Biochemist: What are the starting molecules, and how does the binder sit?

The target, a nucleotidyltransferase family protein from unclassified Elusimicrobiota, or possibly one domain of it: MTAANPYLALIRELRRKRVRFLLVGVFGINHYAPGPAFAFSTLDCDILVEPDLKNLFSALRILAAAGYSLETNGEPLGKPDLWLAERIIRNKASVGAIKDKAAQVDILTRVAGYSFAKLYAGRRLFRAAGMSVPVASLAQLLESKRICGRKKDLEFLRIYKARLGNVK

The starting minibinder, 63 residues long: SREEAERIVQEYIRRAEASKNFAEFERVQSEFWEEVARNPGITLELQGEFYKAFILIFFEKFF

This is the structural model for those sequences.
């Protein structure tokens, strides 16, 4: 996880603009890894944003200004506006963001089993490139995948458990 | 000392094993990371011991 983080510029801008967010998913879990042998390869950056209208709108504008193409449910989004942000919150939707080559970000408004406030209270700050990077609690990230129970979440948990059994 | 750091890590593992619910379990790891931040004797190797044990306990207790 330490060699390169292609999302540092995005994370810095989110912090600079005071967006309330947390890194979640596999990208979040990897921050807790005590060495490369414990980390998973992932191209995805999952970001949970507080589902507040101004906060989400700010996050979407930052992504667009950084050159990400936004989409939801496989449908391209245009330039973000407040009506779009409000609809995303109302529908509890996520927004995919893709930049040219391999940068892939998912903006989430919810995580199974936890409110943003609960996850934010339990967050851990990791130092990277001179800034504090907020990541949801490891235990809560794992529990959320168990609660969600989708095939891919359970598959991740199974692989994760097996991976740990093979690391010395 | 190395022995003291090992003892500390084993105590956090024991607390995780003894937790009675998820809230207690989660609190153990939160306190562990705070200990790591203030105790340079807890090396990456020892963090790995906690990390592996904690996650395997999660699967045993909650999955």
């Amino acid at each position: 996880m330490t060699a390169a983080n292609p999302y540092l510029a995005l994370i810095r801008e989110l912090r600079r603009k005071r967006v309330r967010f947390l890194l979640v998913g596999v990208f979040g879990i990897n921050h807790y890894a005590p060495g490369p042998a414990f980390a998973f390869s992932t191209l995805d950056c999952d970001i949970l944003v507080e589902p507040d209208l101004k906060n989400l709108f700010s996050a979407l504008r930052i992504l667009a200004a950084a050159g990400y193409s936004l989409e939801t449910n496989g449908e391209p989004l245009g330039k973000p506006d407040l009506w779009l942000a409000e609809r995303i919150i109302r529908n509890k939707a996520s927004v995919g963001a893709i930049k040219d080559k391999a940068a892939q970000v998912d903006i989430l408004t919810r995580v199974a089993g936890y409110s943003f406030a609960k996850l934010y209270a339990g967050r851990r700050l990791f130092r990277a490139a001179g800034m504090s990077v907020p990541v949801a609690s490891l235990a809560q990230l794992l529990e959320s995948k168990r609660i969600c129970g989708r095939k891919k979440d359970l598959e991740f948990l199974r692989i994760y458990k097996a991976r740990l059994g093979n690391v010395k | 000392s190395r022995e003291e750091a090992e003892r500390i890590v084993q105590e956090y593992i024991r607390r995780a094993e003894a937790s009675k619910n998820f809230a207690e379990f989660e609190r153990v790891q939160s306190e562990f990371w705070e200990e790591v931040a203030r105790n340079p004797g807890i090396t990456l190797e020892l963090q790995g011991e906690f990390y592996k044990a904690f996650i395997l306990i999660f699967f045993e207790k909650f999955f």

Structural biologist: Every structure and binding effect here is computed, not measured. The binder's second helix lays F22, E26 and Q29 along target residues 137 to 143, with W33 against target Y32 and R124. Its third helix presents Y51, K52, F54, I55, F58 and F59, mostly to nonpolar surface that includes target L138, L142, L157 and L164. The terminal F63 reaches target L154. This design is our first reference, and an improved variant replaces it.

Biochemist: Might the F59N variant be expected to bind more poorly?

Structural biologist: Yes, poorer binding is expected. F59, on the third helix, rests on target L157 and K161. Asparagine keeps only K161, so a small polar group probably leaves the leucine poorly covered.

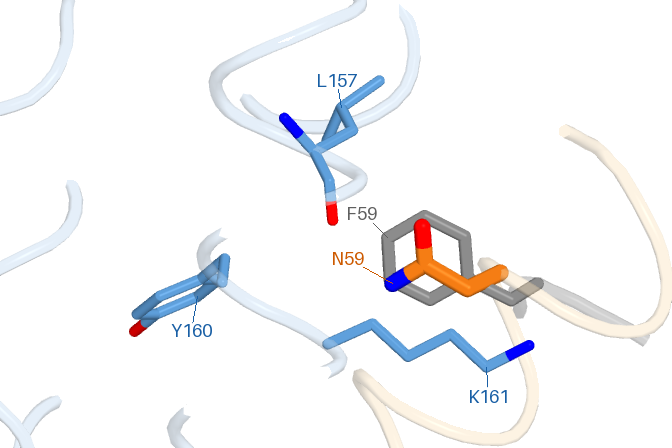
F59N beside target L157, Y160 and K161, with the old side chain gray, the new one orange and target residues blue. Each close-up shows one of several predicted models, with close polar atoms joined by dashes; only those that persist from model to model count as bonds in the text.

Biochemist: Is W33L predicted to be beneficial, detrimental or neutral?

Structural biologist: Strongly detrimental. On the second helix, tryptophan spans target Y32 and R124, while leucine reaches only the arginine. New hydrogen bonds to R124 from binder Q47 and Y51 apparently cannot make up for the broad ring.

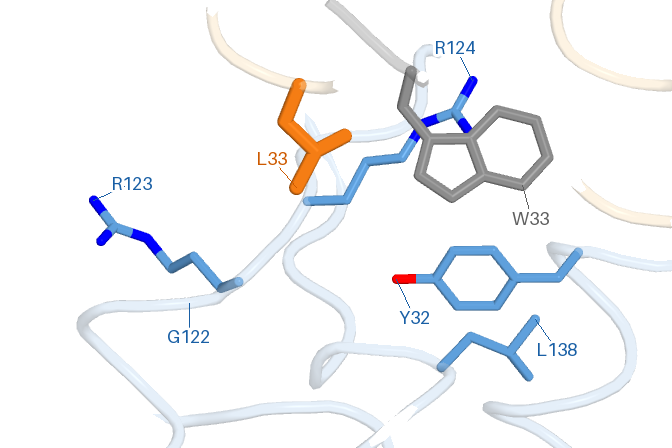
W33L with target Y32, R124 and L138 among the surrounding residues.

Biochemist: Would K52Y bind better or worse than the reference?

Structural biologist: Much worse, by prediction. The third-helix lysine lies against target F38 and hydrogen-bonds to the backbone of V167. Tyrosine trades both for contact with L164, which suggests that a slender, flexible donor fits better here.

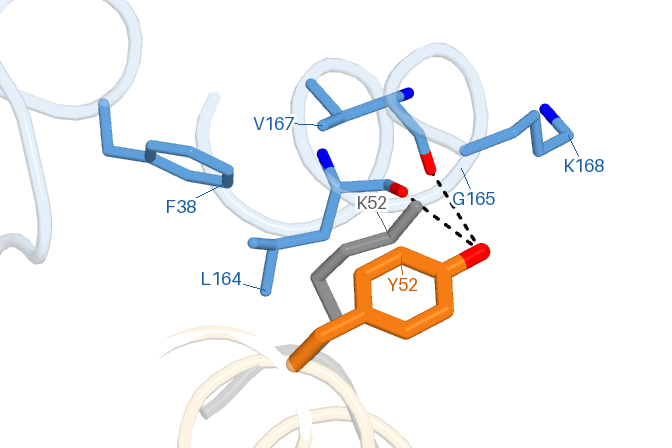
K52Y near target F38, L164 and V167.

Biochemist: Might Y51V and K52I together be expected to weaken binding?

Structural biologist: Yes, weaker binding is expected. Binder Y51 touches target Y32, A33, P34, F38, L138 and L164, and hydrogen-bonds to Y160; valine only grazes Y32 and L138. Isoleucine at 52 keeps F38 but cannot make the bond to V167. This variant cannot apportion the loss between the edits.

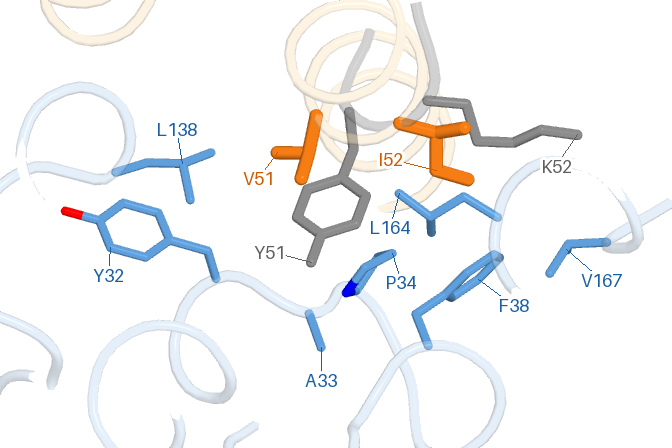
Y51V and K52I among target residues including Y32, P34, F38 and V167.

Biochemist: Which label does the prediction give Q29N: beneficial, detrimental or neutral?

Structural biologist: Detrimental, by a wide margin. Asparagine, one carbon shorter, still touches target A139 but loses the hydrogen bond to S137, as does binder E26. Reach seems to matter at this second-helix position.

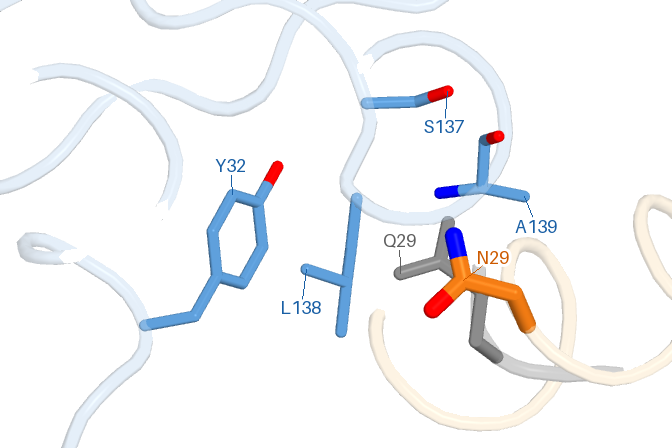
Q29N beside target S137, L138 and A139.

Biochemist: Would I55R with F58N bind better or worse?

Structural biologist: Far worse in the prediction, which finds no reliable placement for the binder. I55 normally covers target L138, Y160 and L164, while F58 lies on L142, E143 and R146. Putting charged and polar groups into this largely oily center is the likely problem, though neither edit is isolated.

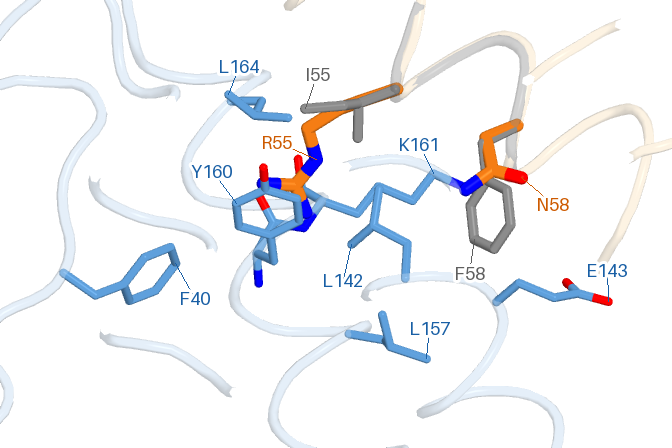
I55R and F58N laid onto the earlier design's pose, near target L142, E143, Y160 and L164.

Biochemist: Might A37D be expected to bind more poorly?

Structural biologist: No, it is predicted to bind better. The second-helix alanine has no lasting contact, whereas aspartate forms a salt bridge with target R124, the likely source of the gain. Binder E26 also picks up a hydrogen bond to target Q140. A37D joins the reference.

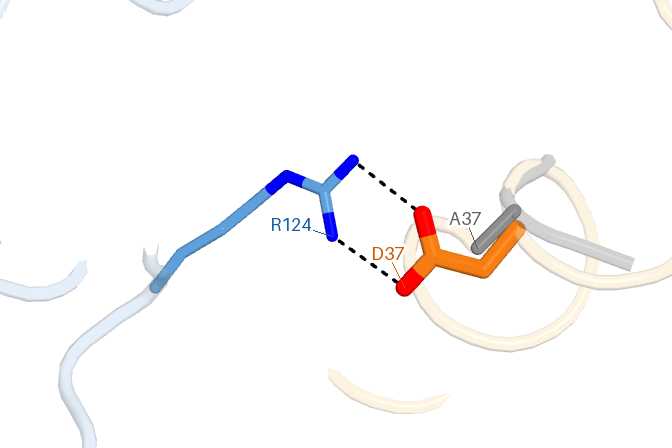
A37D beside target R124.

Biochemist: How would you label the predicted effect of F25W?

Structural biologist: Beneficial. Phenylalanine on the second helix only brushes target A139, while tryptophan settles against it. Binder Q29 gains a bond to the target's L138 backbone, and I55 gains contact with L138 and L142, although Q29 and F54 stop packing against A139. The benefit may lie in this resettling. F25W is carried forward.

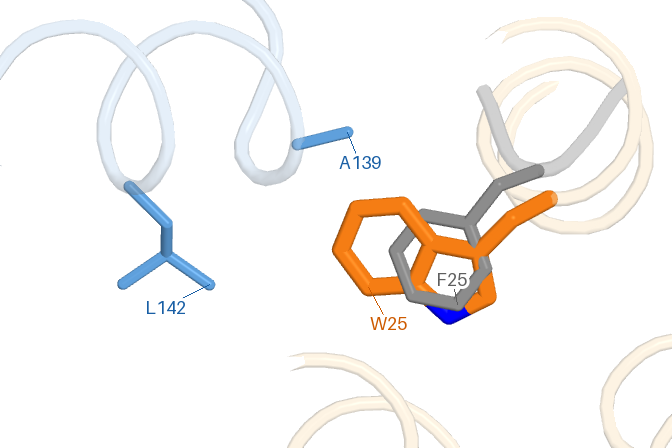
F25W near target A139 and L142.

Biochemist: Would Q29E with F58W do better or worse than the reference?

Structural biologist: Better, according to the model. Glutamate at 29 loses the bond to target S137 but keeps those to the L138 and A139 backbone, and leans on L138. A carboxylate should suit the exposed amide groups at the start of that target helix. Tryptophan at 58 keeps target L142 and R146, adds L157 and hydrogen-bonds to E143. Either edit could be responsible, and both enter the reference.

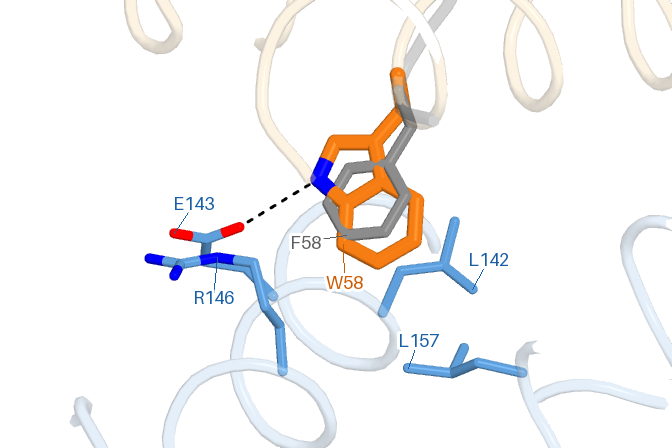
F58W among target L142, E143, R146 and L157.

Biochemist: Might W58Y be expected to weaken binding?

Structural biologist: No, predicted binding is similar. Tyrosine gives up target R146 and L157 but still covers L142 and hydrogen-bonds to E143. Either aromatic ring with a donor seems adequate. The reference keeps W58.

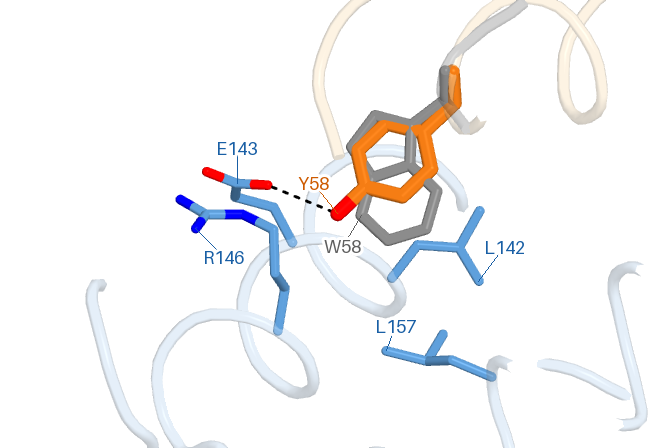
W58Y among target L142, E143, R146 and L157.

Biochemist: Is F59W modelled as beneficial, detrimental or neutral?

Structural biologist: Heavily detrimental. Tryptophan retains target L157 and K161 and even adds R158, so its own contacts don't explain the result. Binder F22 and E26 lose target A139, and Y51 loses target A33; perhaps the larger ring shifts the whole binder.

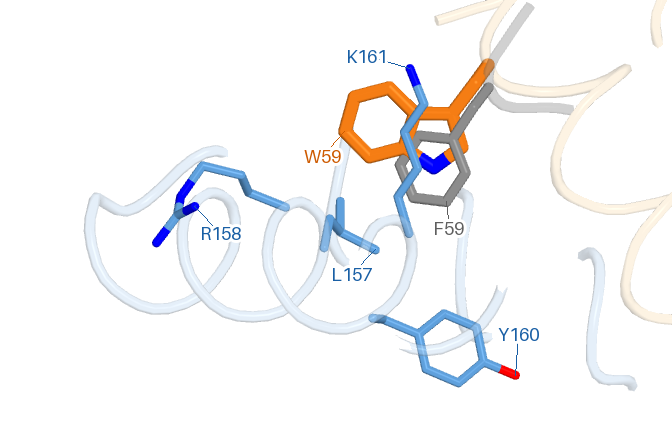
F59W near target L157, R158 and K161.

Biochemist: Would E26I bind better or worse?

Structural biologist: Worse, in the prediction. Both side chains touch target A139, but isoleucine cannot make the glutamate's hydrogen bond to Q140. This spot on the second helix appears to prefer a polar partner.

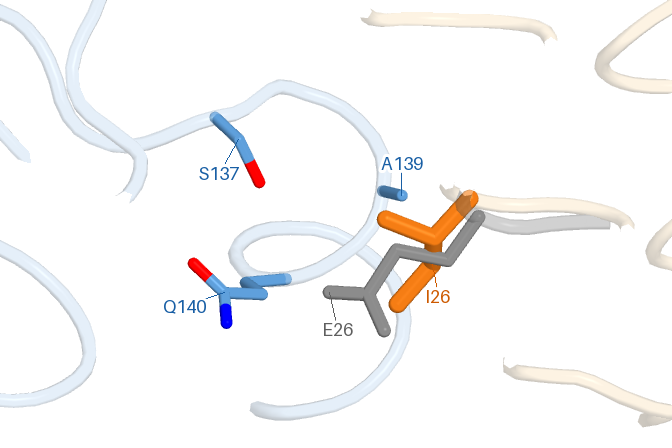
E26I beside target S137, A139 and Q140.

Biochemist: Might W25L be expected to bind more poorly?

Structural biologist: No, it should bind about as well, by computation. Leucine has no consistent target contact, but binder F54 returns to target A139 and W58 packs against E143. Neighbors may compensate, so the earlier gain cannot simply be credited to tryptophan touching A139. W25 stays.

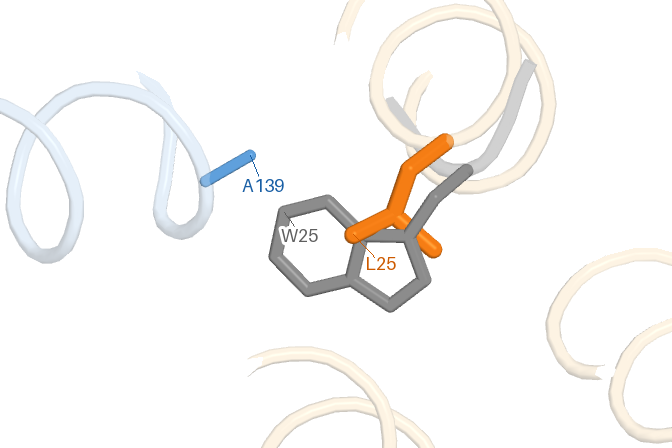
W25L near target A139.

Biochemist: What is the predicted label for E29R?

Structural biologist: Detrimental, and severely so. The bonds to the target's L138 and A139 backbone disappear, and arginine puts its positive charge near target R124. Binder W33 also loses target Y32. Repulsion and the missing acceptor plausibly both contribute.

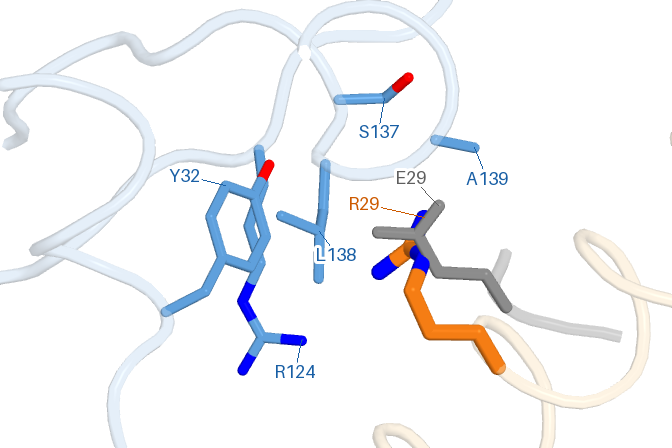
E29R near target R124, L138 and A139.

Biochemist: Would F59D be better or worse than the reference?

Structural biologist: Much worse, as modelled. Aspartate makes a salt bridge with target K161 but abandons L157. An ion pair with a flexible lysine is probably poor compensation for a well-fitted nonpolar ring.

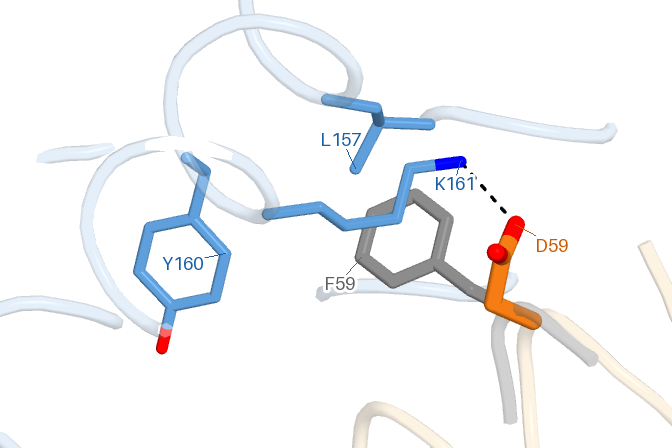
F59D beside target L157, Y160 and K161.

Biochemist: Might K52R be expected to weaken binding?

Structural biologist: Yes, weaker binding is expected. Arginine touches target P34, L164 and V167, and its backbone hydrogen bond goes to L164 instead of V167. Meanwhile binder D37 loses its bridge to target R124, and Y51 loses target A33 and P34. The bulkier group may disturb the fit despite keeping the charge.

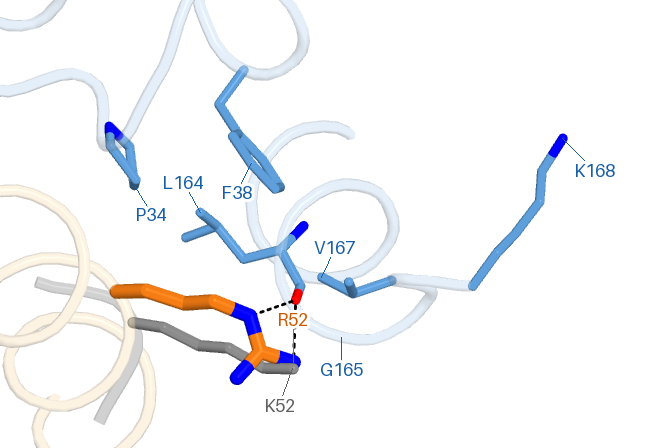
K52R near target P34, L164 and V167.

Biochemist: Is Y51V alone predicted to be beneficial, detrimental or neutral?

Structural biologist: Beneficial. Valine retains only target Y32 and P34, giving up the tyrosine's other contacts and its bond to Y160. Yet binder K52 gains a bond to the target's L164 backbone, and F54 regains A139, so the smaller residue may let the helix seat better. That casts suspicion on K52I in the earlier pair, although the background has since changed. Y51V is carried forward.

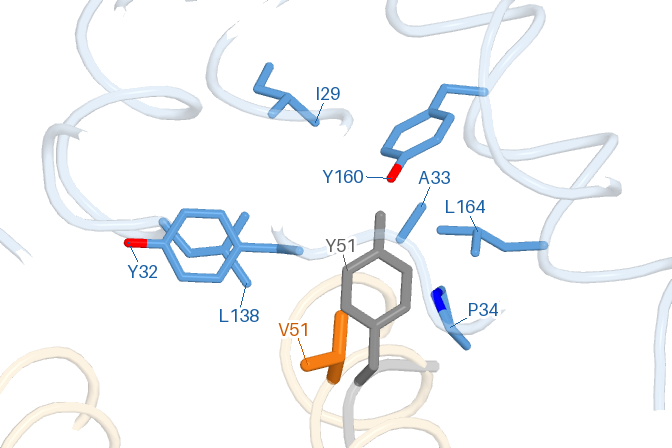
Y51V among target residues including Y32, P34, L138 and Y160.

Biochemist: Would E29K with D37E bind better or worse?

Structural biologist: Far worse by prediction, with no dependable bound arrangement. In the reference, E29 accepts bonds from the target's L138 and A139 backbone, and D37 pairs with target R124. Lysine reverses the first charge, while glutamate lengthens the second side chain. E29R makes the reversal the likelier cause, but D37E is not tested alone.

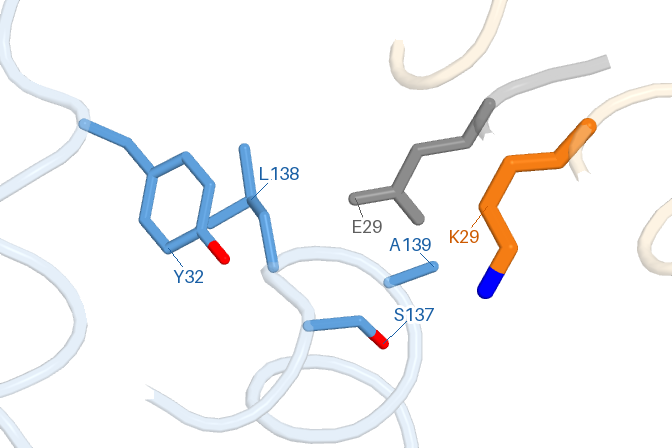
E29K near target Y32, S137, L138 and A139.

Biochemist: Might F59T be expected to bind more poorly?

Structural biologist: Yes, poorer binding is expected. Threonine touches target K161 but misses L157, and binder K52 loses its bond to the target's L164 backbone. With small polar residues and tryptophan all faring worse, this site seems to need phenylalanine's particular size and shape.

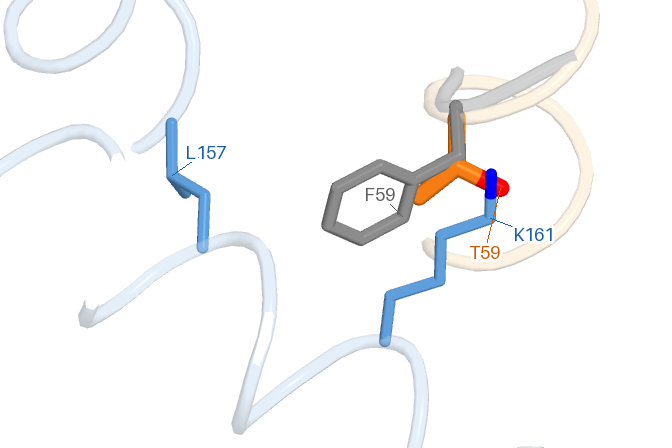
F59T beside target L157 and K161.

Biochemist: Which design is best overall?

Structural biologist: The one carrying F25W, Q29E, A37D, Y51V and F58W. It is predicted to bind far better than the start, with a confidently modelled interface.

Its sequence: SREEAERIVQEYIRRAEASKNFAEWERVESEFWEEVDRNPGITLELQGEFVKAFILIWFEKFF

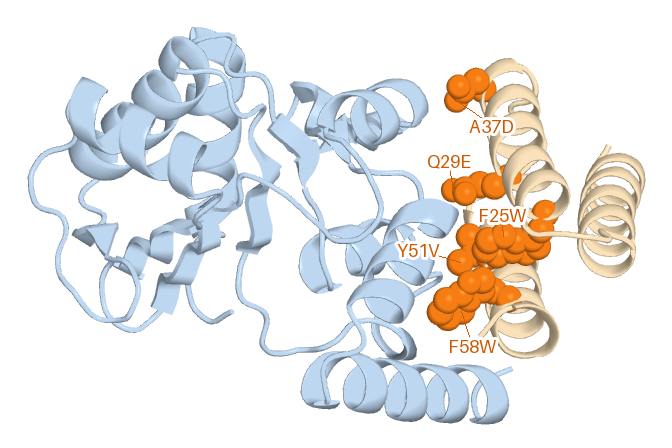
The whole final complex, with the target pale blue, the binder pale orange and side chains that differ from the start as orange spheres.

Biochemist: So what does this target want from a binder?

Structural biologist: On the binder's third helix, the predictions favor a nonpolar center: isoleucine at 55 over target L138, L142 and L164, tryptophan or tyrosine at 58 bonding to target E143, and phenylalanine at 59 on target L157. Beside that, they favor a small valine at 51 and a lysine at 52 that reaches the target's backbone at L164 and V167.

On the second helix, they favor tryptophan at 33 across target Y32 and R124, aspartate at 37 pairing with R124, and glutamate at 26 bonding to Q140. Position 29 suits an acceptor long enough to reach the target's L138 and A139 backbone, such as glutamate. Position 25 accepts tryptophan or leucine.

They disfavor positive charge or a shortened side chain at 29, leucine at 33, isoleucine at 26, bulkier replacements at 52, polar residues at 55 and 58 together, and either small polar residues or tryptophan at 59. Extra contacts alone are a poor guide, since a larger side chain can touch more of the target while its neighbors lose their hold.